The target is the terminase small subunit.

Target sequence: MATPAQIAEVRANTQEYVNVAPYTDEYISGLIDSYGITEAEHKIWIAKRNTVANLVDISEGGSSRKNSQLFEAYNKIVASYEDDGTSPSGRRAPRTRAIERA

Starting minibinder sequence: SNKEKREELEEIIEELMKYIGLEVMEVMKKAKSFEELVEGLIEMLKEEIEALKEQIKESESEAERAMYREIIRIFKRNIKLLEKLQ

Backbone model:
Amino acid sequence: MATPAQIAEVRANTQEYVNVAPYTDEYISGLIDSYGITEAEHKIWIAKRNTVANLVDISEGGSSRKNSQLFEAYNKIVASYEDDGTSPSGRRAPRTRAIERA
Amino acid sequence: SNKEKREELEEIIEELMKYIGLEVMEVMKKAKSFEELVEGLIEMLKEEIEALKEQIKESESEAERAMYREIIRIFKRNIKLLEKLQ
């Protein structure tokens, strides 16, 4: 099981300090045990980015401008855990190879 | 002015996002007005403070406890700021 220090590290690096659902100590420990600290952080940032995306879809007008900026900030953080955007969401990384074929 | 209140609220949200981003976003999703957002953030912060107090009781690290106490101080300060926006 993950140590309290490892859980605290993930909490600091993901800016989720409070042991309430959904990011309980048990949930974070499970991620660390399954994937390691770095990938646990990556998955939490992906979830946070996706949550912000839902805020943009619901909010309209001027207040949604800040939500779009937040989404872009979180997306950059997610990308910092990914070298070339090879996430399972699509064919983003292979386009470099596809361009070479064309 | 309403513009000043909105700017102050954005600064509060930006600070809170450093510690409890998901919980702040849930309040933002539910709120249908400025007033409801302010009230919702106050209620959320009070609940988060109680959770942090429990984390302090369970922590075996003095460094961790000191960190949680500092976050509680930040949340209490932000409750006062939010109350001024009501």

All structures and binding effects described here are predictions from computer-modelled interfaces, not measurements.

Round 1 mutates binder Lys18 to Met, Ile20 to Lys and Lys29 to Ala. In the starting design, which serves as the first baseline, Ile20 lies in a loop against target Val18, while Lys18 only grazes target Gln15 and Tyr17, and Lys29 grazes target Leu55 and Ile58. Placed in the baseline, the three mutations shift predicted binding sharply for the worse and are dropped. The variant cannot be placed reliably on the target. A charge against the nonpolar Val18 is a plausible cause, but the three effects cannot be separated.

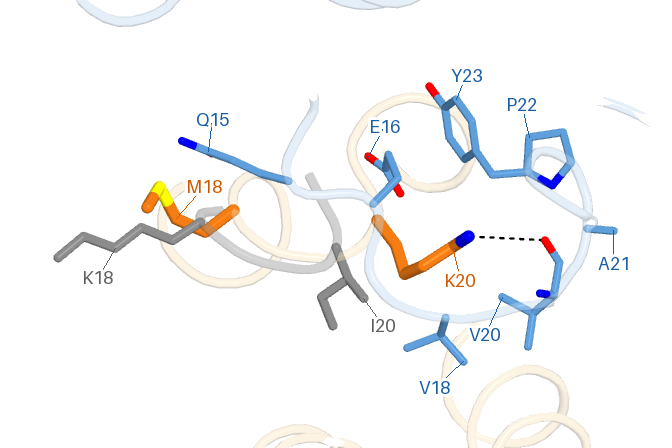
Binder Ile20 to Lys and Lys18 to Met near target Gln15, Glu16 and Val18, with old side chains gray, new ones orange and target residues blue. The close-ups each come from a single predicted structure, whose polar contacts are dashed; the text counts only contacts that most of the models share.

Round 2 mutates binder Ile71 to Lys in helix 4, where the isoleucine rests against target Tyr17. The resulting binder is predicted to be far looser than the baseline, and no dependable binding position emerges. The tyrosine ring probably needs a compact hydrophobic partner here, which a flexible, charged lysine supplies poorly.

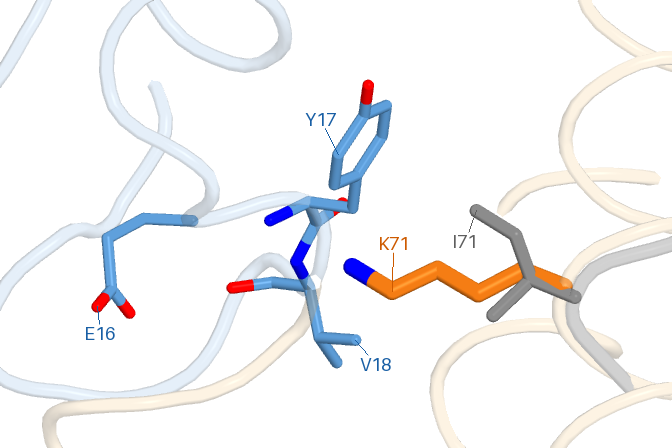
Binder Ile71 to Lys, overlaid on the baseline pose, near target Glu16, Tyr17 and Val18.

Round 3 mutates binder Tyr19 to His. This helix 1 residue lies against target Tyr17, and their backbones share a hydrogen bond. The computed verdict is strongly detrimental, and the binder's placement becomes uncertain. Histidine could form the same backbone bond, so the loss more likely reflects its smaller, more polar ring.

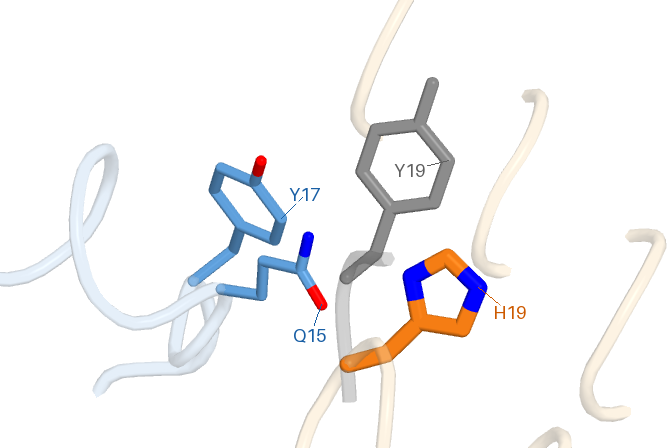
Binder Tyr19 to His beside target Gln15 and Tyr17.

Round 4 mutates binder Leu22 to Met in helix 2. The leucine contacts target Pro22, Tyr23 and Thr51, and its backbone hydrogen-bonds to target Glu16. The variant's predicted affinity increases greatly, and it becomes the baseline. Met22 keeps all these contacts and adds target Ala47 and Lys48. Its longer, unbranched side chain appears to reach further into the space between the target's loop and helix.

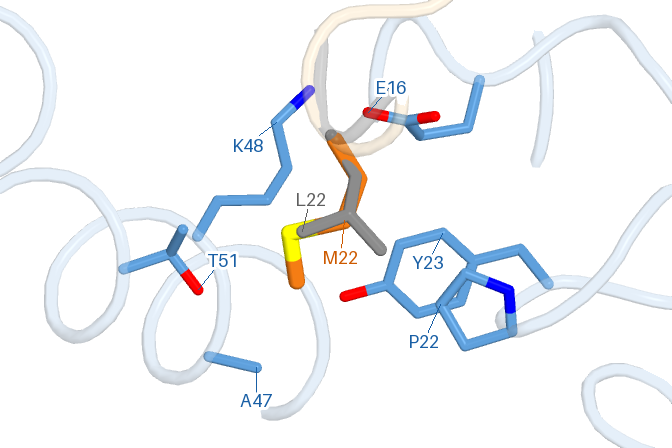
Binder Leu22 to Met among target Glu16, Pro22, Tyr23, Ala47, Lys48 and Thr51.

Round 5 mutates binder Gln55 to Leu in helix 3. The glutamine hydrogen-bonds to the backbone of target Tyr17 and Asn19 and lies against target Val18 and Asn19. The mutation is classed as strongly affinity-reducing in the prediction, which yields no reliable bound arrangement. Leucine has no side-chain amide, so it probably leaves the polar backbone of this target loop without a partner.

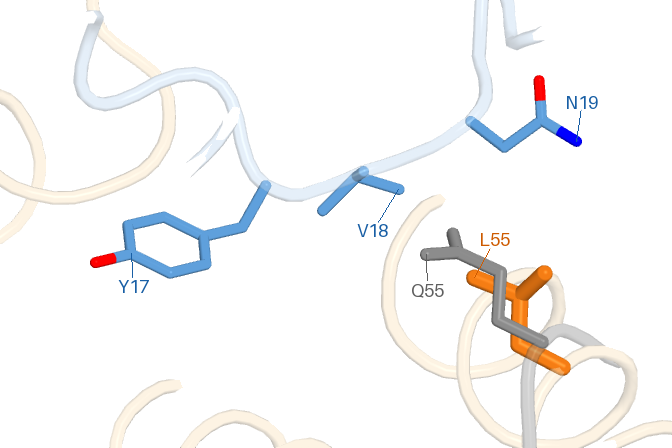
Binder Gln55 to Leu, overlaid on the baseline pose, beside target Tyr17, Val18 and Asn19.

Round 6 combines binder Met22 to Leu, Lys29 to Ser and Gln55 to Met. In the baseline, Met22 spans the target's loop and helix, Lys29 rests on target Leu55 and Ile58, and Gln55 bonds to the loop backbone. With these mutations, modelled binding weakens greatly. Leu22 gives up target Ala47 and Lys48, Ser29 scarcely reaches its neighbours, and Met55 touches target Val18 and Asn19 without the hydrogen bonds. Reversing round 4 probably accounts for part of the loss, and the other two mutations may add to it.

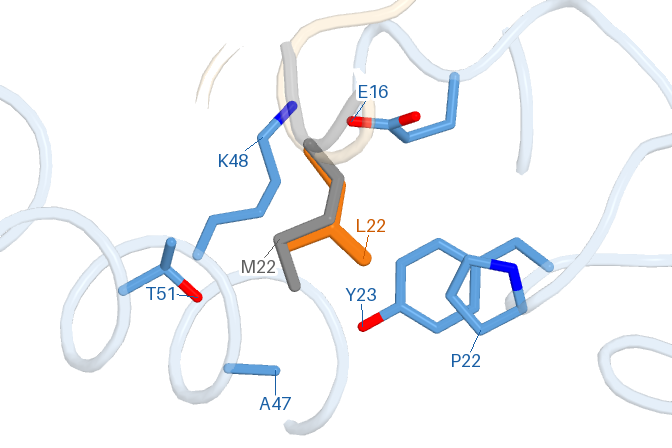
Binder Met22 to Leu among target Pro22, Tyr23, Ala47, Lys48 and Thr51.

Round 7 mutates binder Glu48 to Phe in helix 3, where the glutamate touches target Val18 and Val20. Introduced into the baseline, the mutation shifts predicted binding unfavorably. Phe48 touches the same two valines, while binder Lys29 loses contact with target Ile58. The contacts do not clearly explain the result, although the ring may be too bulky for this site despite its nonpolar neighbours.

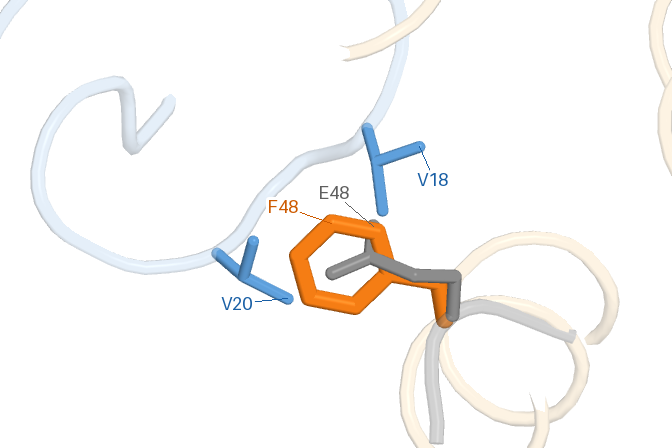
Binder Glu48 to Phe beside target Val18 and Val20.

Round 8 combines binder Glu10 to Ile, Lys18 to Tyr and Phe75 to Tyr. In helix 1, Glu10 contacts target Lys66 and Lys18 brushes target Gln15 and Tyr17, while Phe75 in helix 4 only just reaches target Val18. This binder is expected to be much looser than the baseline, and its position on the target is unresolved. Removing an acid near Lys66 or adding a hydroxyl near Val18 could each be costly, but no single mutation can be blamed.

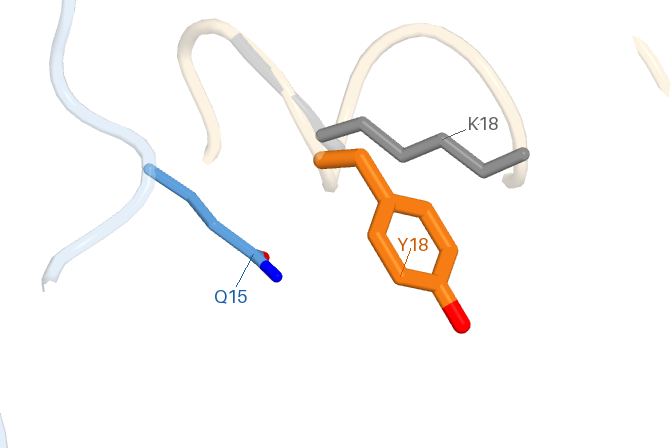
Binder Lys18 to Tyr, overlaid on the baseline pose, near target Gln15.

Round 9 mutates binder Glu48 to Ser, again replacing the glutamate that lies against target Val18 and Val20. The computed verdict is beneficial, and Ser48 joins Met22 in the baseline. The serine touches only Val18, and binder Phe75 now settles against that valine too. A small side chain may let the binder close around Val18 in a way that glutamate and phenylalanine hinder. Binder Lys29 loses target Ile58 here as well, so that loss alone is unlikely to explain round 7.

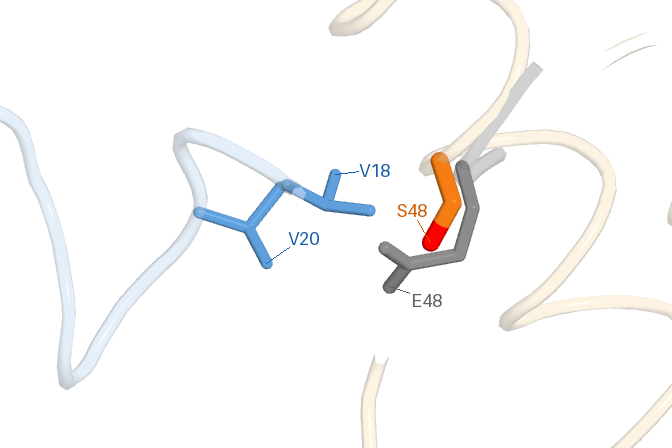
Binder Glu48 to Ser beside target Val18 and Val20.

Round 10 combines binder Glu10 to Asp, Ala51 to Leu and Leu52 to Trp. Glu10 forms a salt bridge with target Lys66 in this baseline. In helix 3, Ala51 lightly touches target Val18, Asn19 and Val20, and Leu52 sits against Val18. The variant's predicted affinity decreases steeply, with no trustworthy bound structure. Two enlarged side chains may crowd the target loop, and the shorter aspartate may reach Lys66 less easily, but neither effect is isolated.

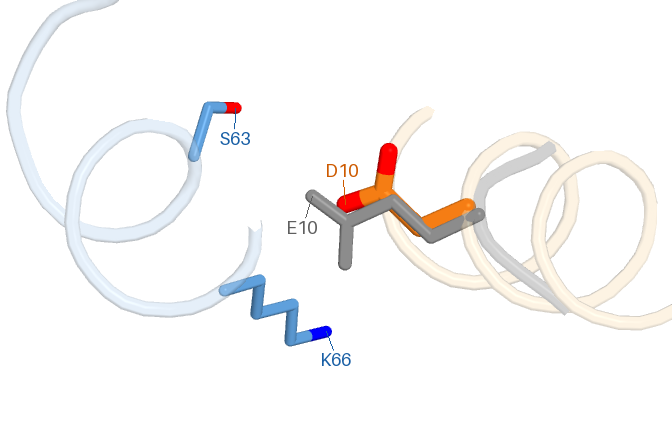
Binder Glu10 to Asp, overlaid on the baseline pose, near target Ser63 and Lys66.

Round 11 mutates binder Gly21 to His at the start of helix 2, where the glycine backbone hydrogen-bonds to target Glu16. The prediction classes this mutant as strongly affinity-reducing. His21 keeps that bond, touches target Lys48 and Tyr74, and hydrogen-bonds to target Thr51, Tyr74 and the Lys48 backbone. Elsewhere, binder Glu14 gains a salt bridge to target Lys66, while binder Met25 and Lys29 lose target Lys48 and Leu55, respectively. With so much gained, the contacts do not explain the large loss. One possibility is that fitting a ring where there was no side chain strains the interface.

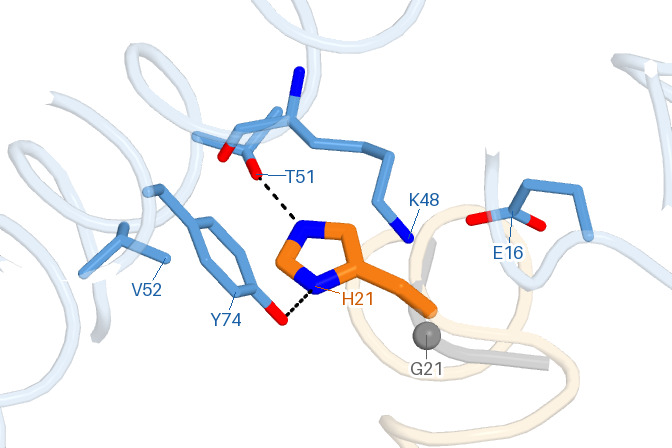
Binder Gly21 to His among target Glu16, Lys48, Thr51, Val52 and Tyr74.

Round 12 mutates binder Gln55 to Trp, replacing the amide that bonds to the backbone of target Tyr17 and Asn19. With tryptophan, predicted binding weakens greatly. Trp55 loses the loop contacts and leans on target Arg11 instead. Leucine, methionine and tryptophan all lack glutamine's amide, which suggests that this position depends on hydrogen bonding more than on hydrophobic surface.

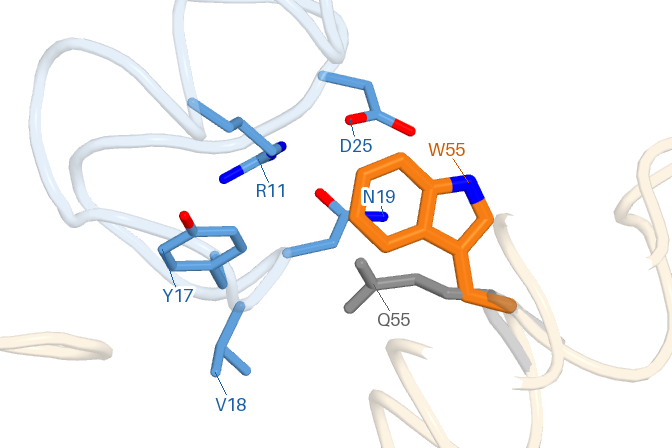
Binder Gln55 to Trp near target Arg11, Tyr17, Val18 and Asn19.

Round 13 mutates binder Met25 to Leu in helix 2, where the methionine lies along target Lys48, Thr51, Val52 and Leu55. Placed in the baseline, the mutation leaves predicted binding about where it was and is not adopted. Leu25 retains only Thr51 and Val52, and a close approach between binder Glu58 and target Asp25 disappears. Either the lost contacts matter little, or relief of that charge repulsion offsets them.

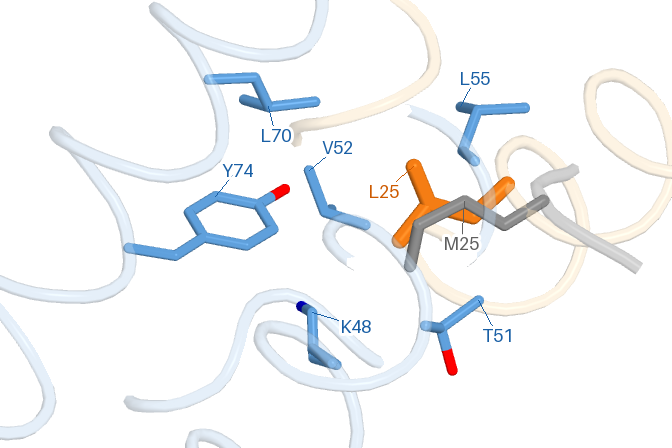
Binder Met25 to Leu beside target Lys48, Thr51, Val52 and Leu55.

Round 14 mutates binder Phe75 to Trp, replacing the ring that rests on target Val18. The binder is predicted to be looser than the baseline. Trp75 makes no consistent contact with the target, and binder Ser48 also loses Val18. The larger ring probably fits poorly among the side chains that surround this valine.

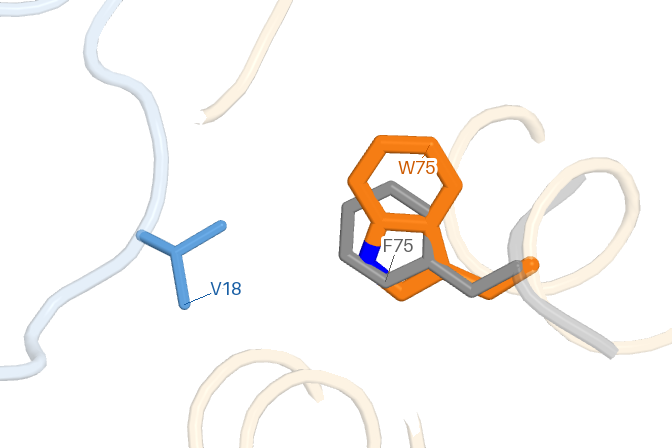
Binder Phe75 to Trp near target Val18.

Round 15 mutates binder Glu23 to Asn in helix 2, where the glutamate touches target Val20. The computed effect is inconsequential, and the baseline is unchanged. Asn23 exchanges that contact for a hydrogen bond to the backbone of target Ala21, apparently a trade of similar value.

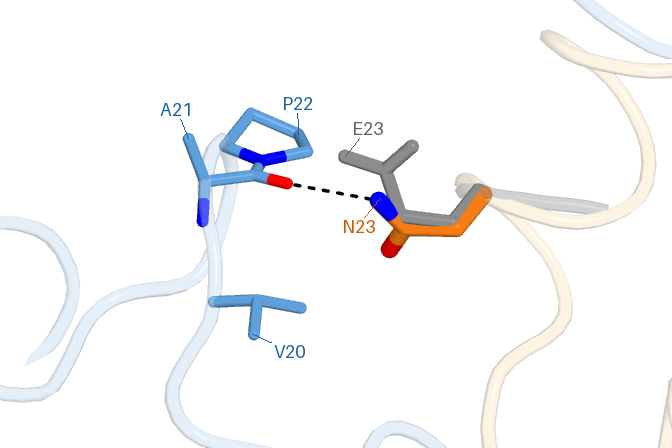
Binder Glu23 to Asn beside target Val20, Ala21 and Pro22.

Round 16 combines binder Glu23 to Asn, Met25 to Leu and Lys29 to Met, all in helix 2. In the baseline, Glu23 touches target Val20, Met25 lies along target Lys48, Thr51, Val52 and Leu55, and Lys29 contacts target Leu55. The variant's predicted affinity increases, and all three mutations enter the baseline. Asn23 and Leu25 make the same contacts as they do singly, while Met29 covers target Asn54, Leu55 and Ile58. Binder Glu10 loses its salt bridge to target Lys66, and binder Glu58 is no longer close to target Asp25. Because the other two mutations are neutral alone, the nonpolar Met29 is the likeliest source of the gain, although it is not tested alone and may depend on them.

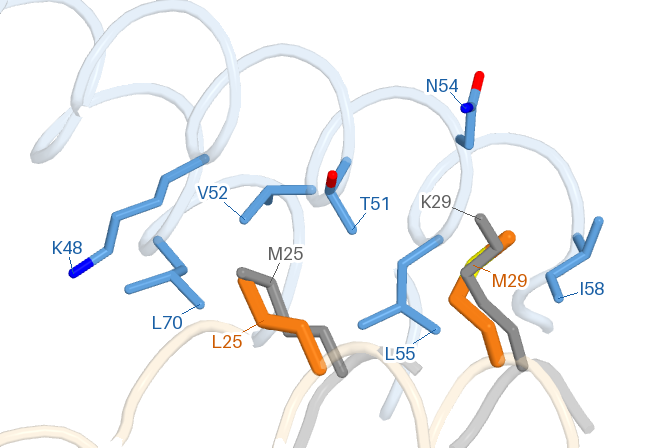
Binder Met25 to Leu and Lys29 to Met along target Thr51, Val52, Asn54, Leu55 and Ile58.

Round 17 mutates binder Lys18 to Asn, where the lysine only skims target Gln15 and Tyr17. The mutation is classed as affinity-neutral in the prediction and is not kept. Asn18 has equally little contact with those residues, which suggests that neither polar side chain contributes much at this edge of the interface.

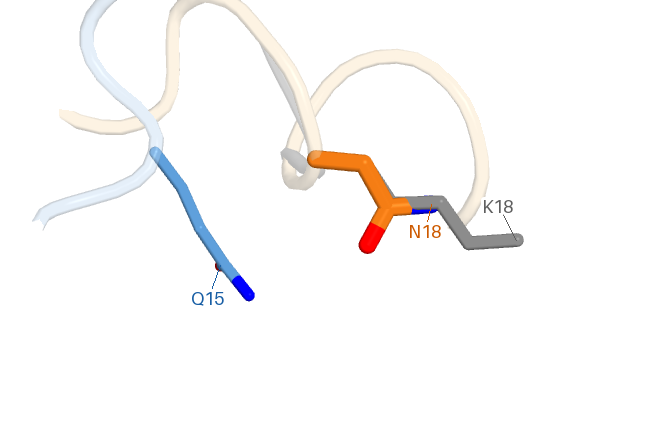
Binder Lys18 to Asn near target Gln15.

The best design overall is the round 16 variant, which carries Leu22 to Met, Glu23 to Asn, Met25 to Leu, Lys29 to Met and Glu48 to Ser. It is predicted to bind far better than the starting design, and its interface is modelled with confidence.

Final minibinder sequence: SNKEKREELEEIIEELMKYIGMNVLEVMMKAKSFEELVEGLIEMLKESIEALKEQIKESESEAERAMYREIIRIFKRNIKLLEKLQ

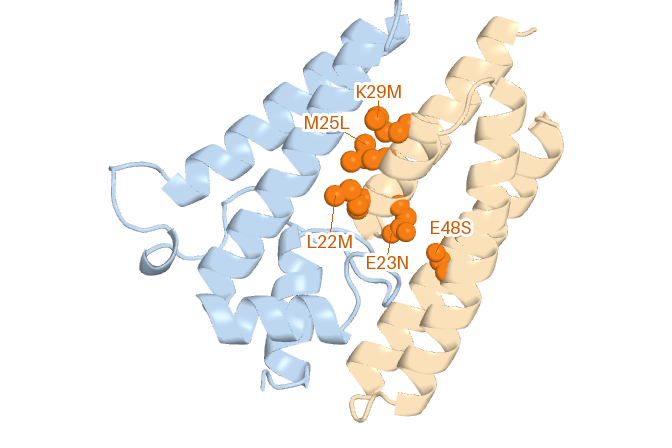
The whole final complex, with the target pale blue, the binder pale orange and the side chains that differ from the start as orange spheres.

The predictions favor a binder that holds both the target loop from Glu16 to Tyr23 and the target helix from Ala47 to Ile58. On the loop, they favor hydrophobic or aromatic side chains, with binder Tyr19, Met67 and Ile71 around target Tyr17, and binder Ile20, Leu52 and Phe75 around target Val18, next to a small residue such as serine at binder position 48. The loop's polar groups are met by the amide of binder Gln55 and the backbones of binder Tyr19, Gly21 and Met22. Toward the target helix, the predictions favor glycine at binder position 21 and methionine at 22, and probably also at 29, where it is tested alongside Asn23 and Leu25. Binder Met17 and Met28 touch target Tyr74 and Leu55, respectively, but are never varied, while binder positions 18, 23 and 25 each tolerate a modest substitution.

The changes to avoid, by these predictions, are a charge in the hydrophobic packing around the loop, histidine at binder position 19 or 21, loss of the Gln55 amide, and larger rings at binder positions 48 and 75. Added contacts appear to help only where the new side chain fits the available space and preserves the hold on the loop.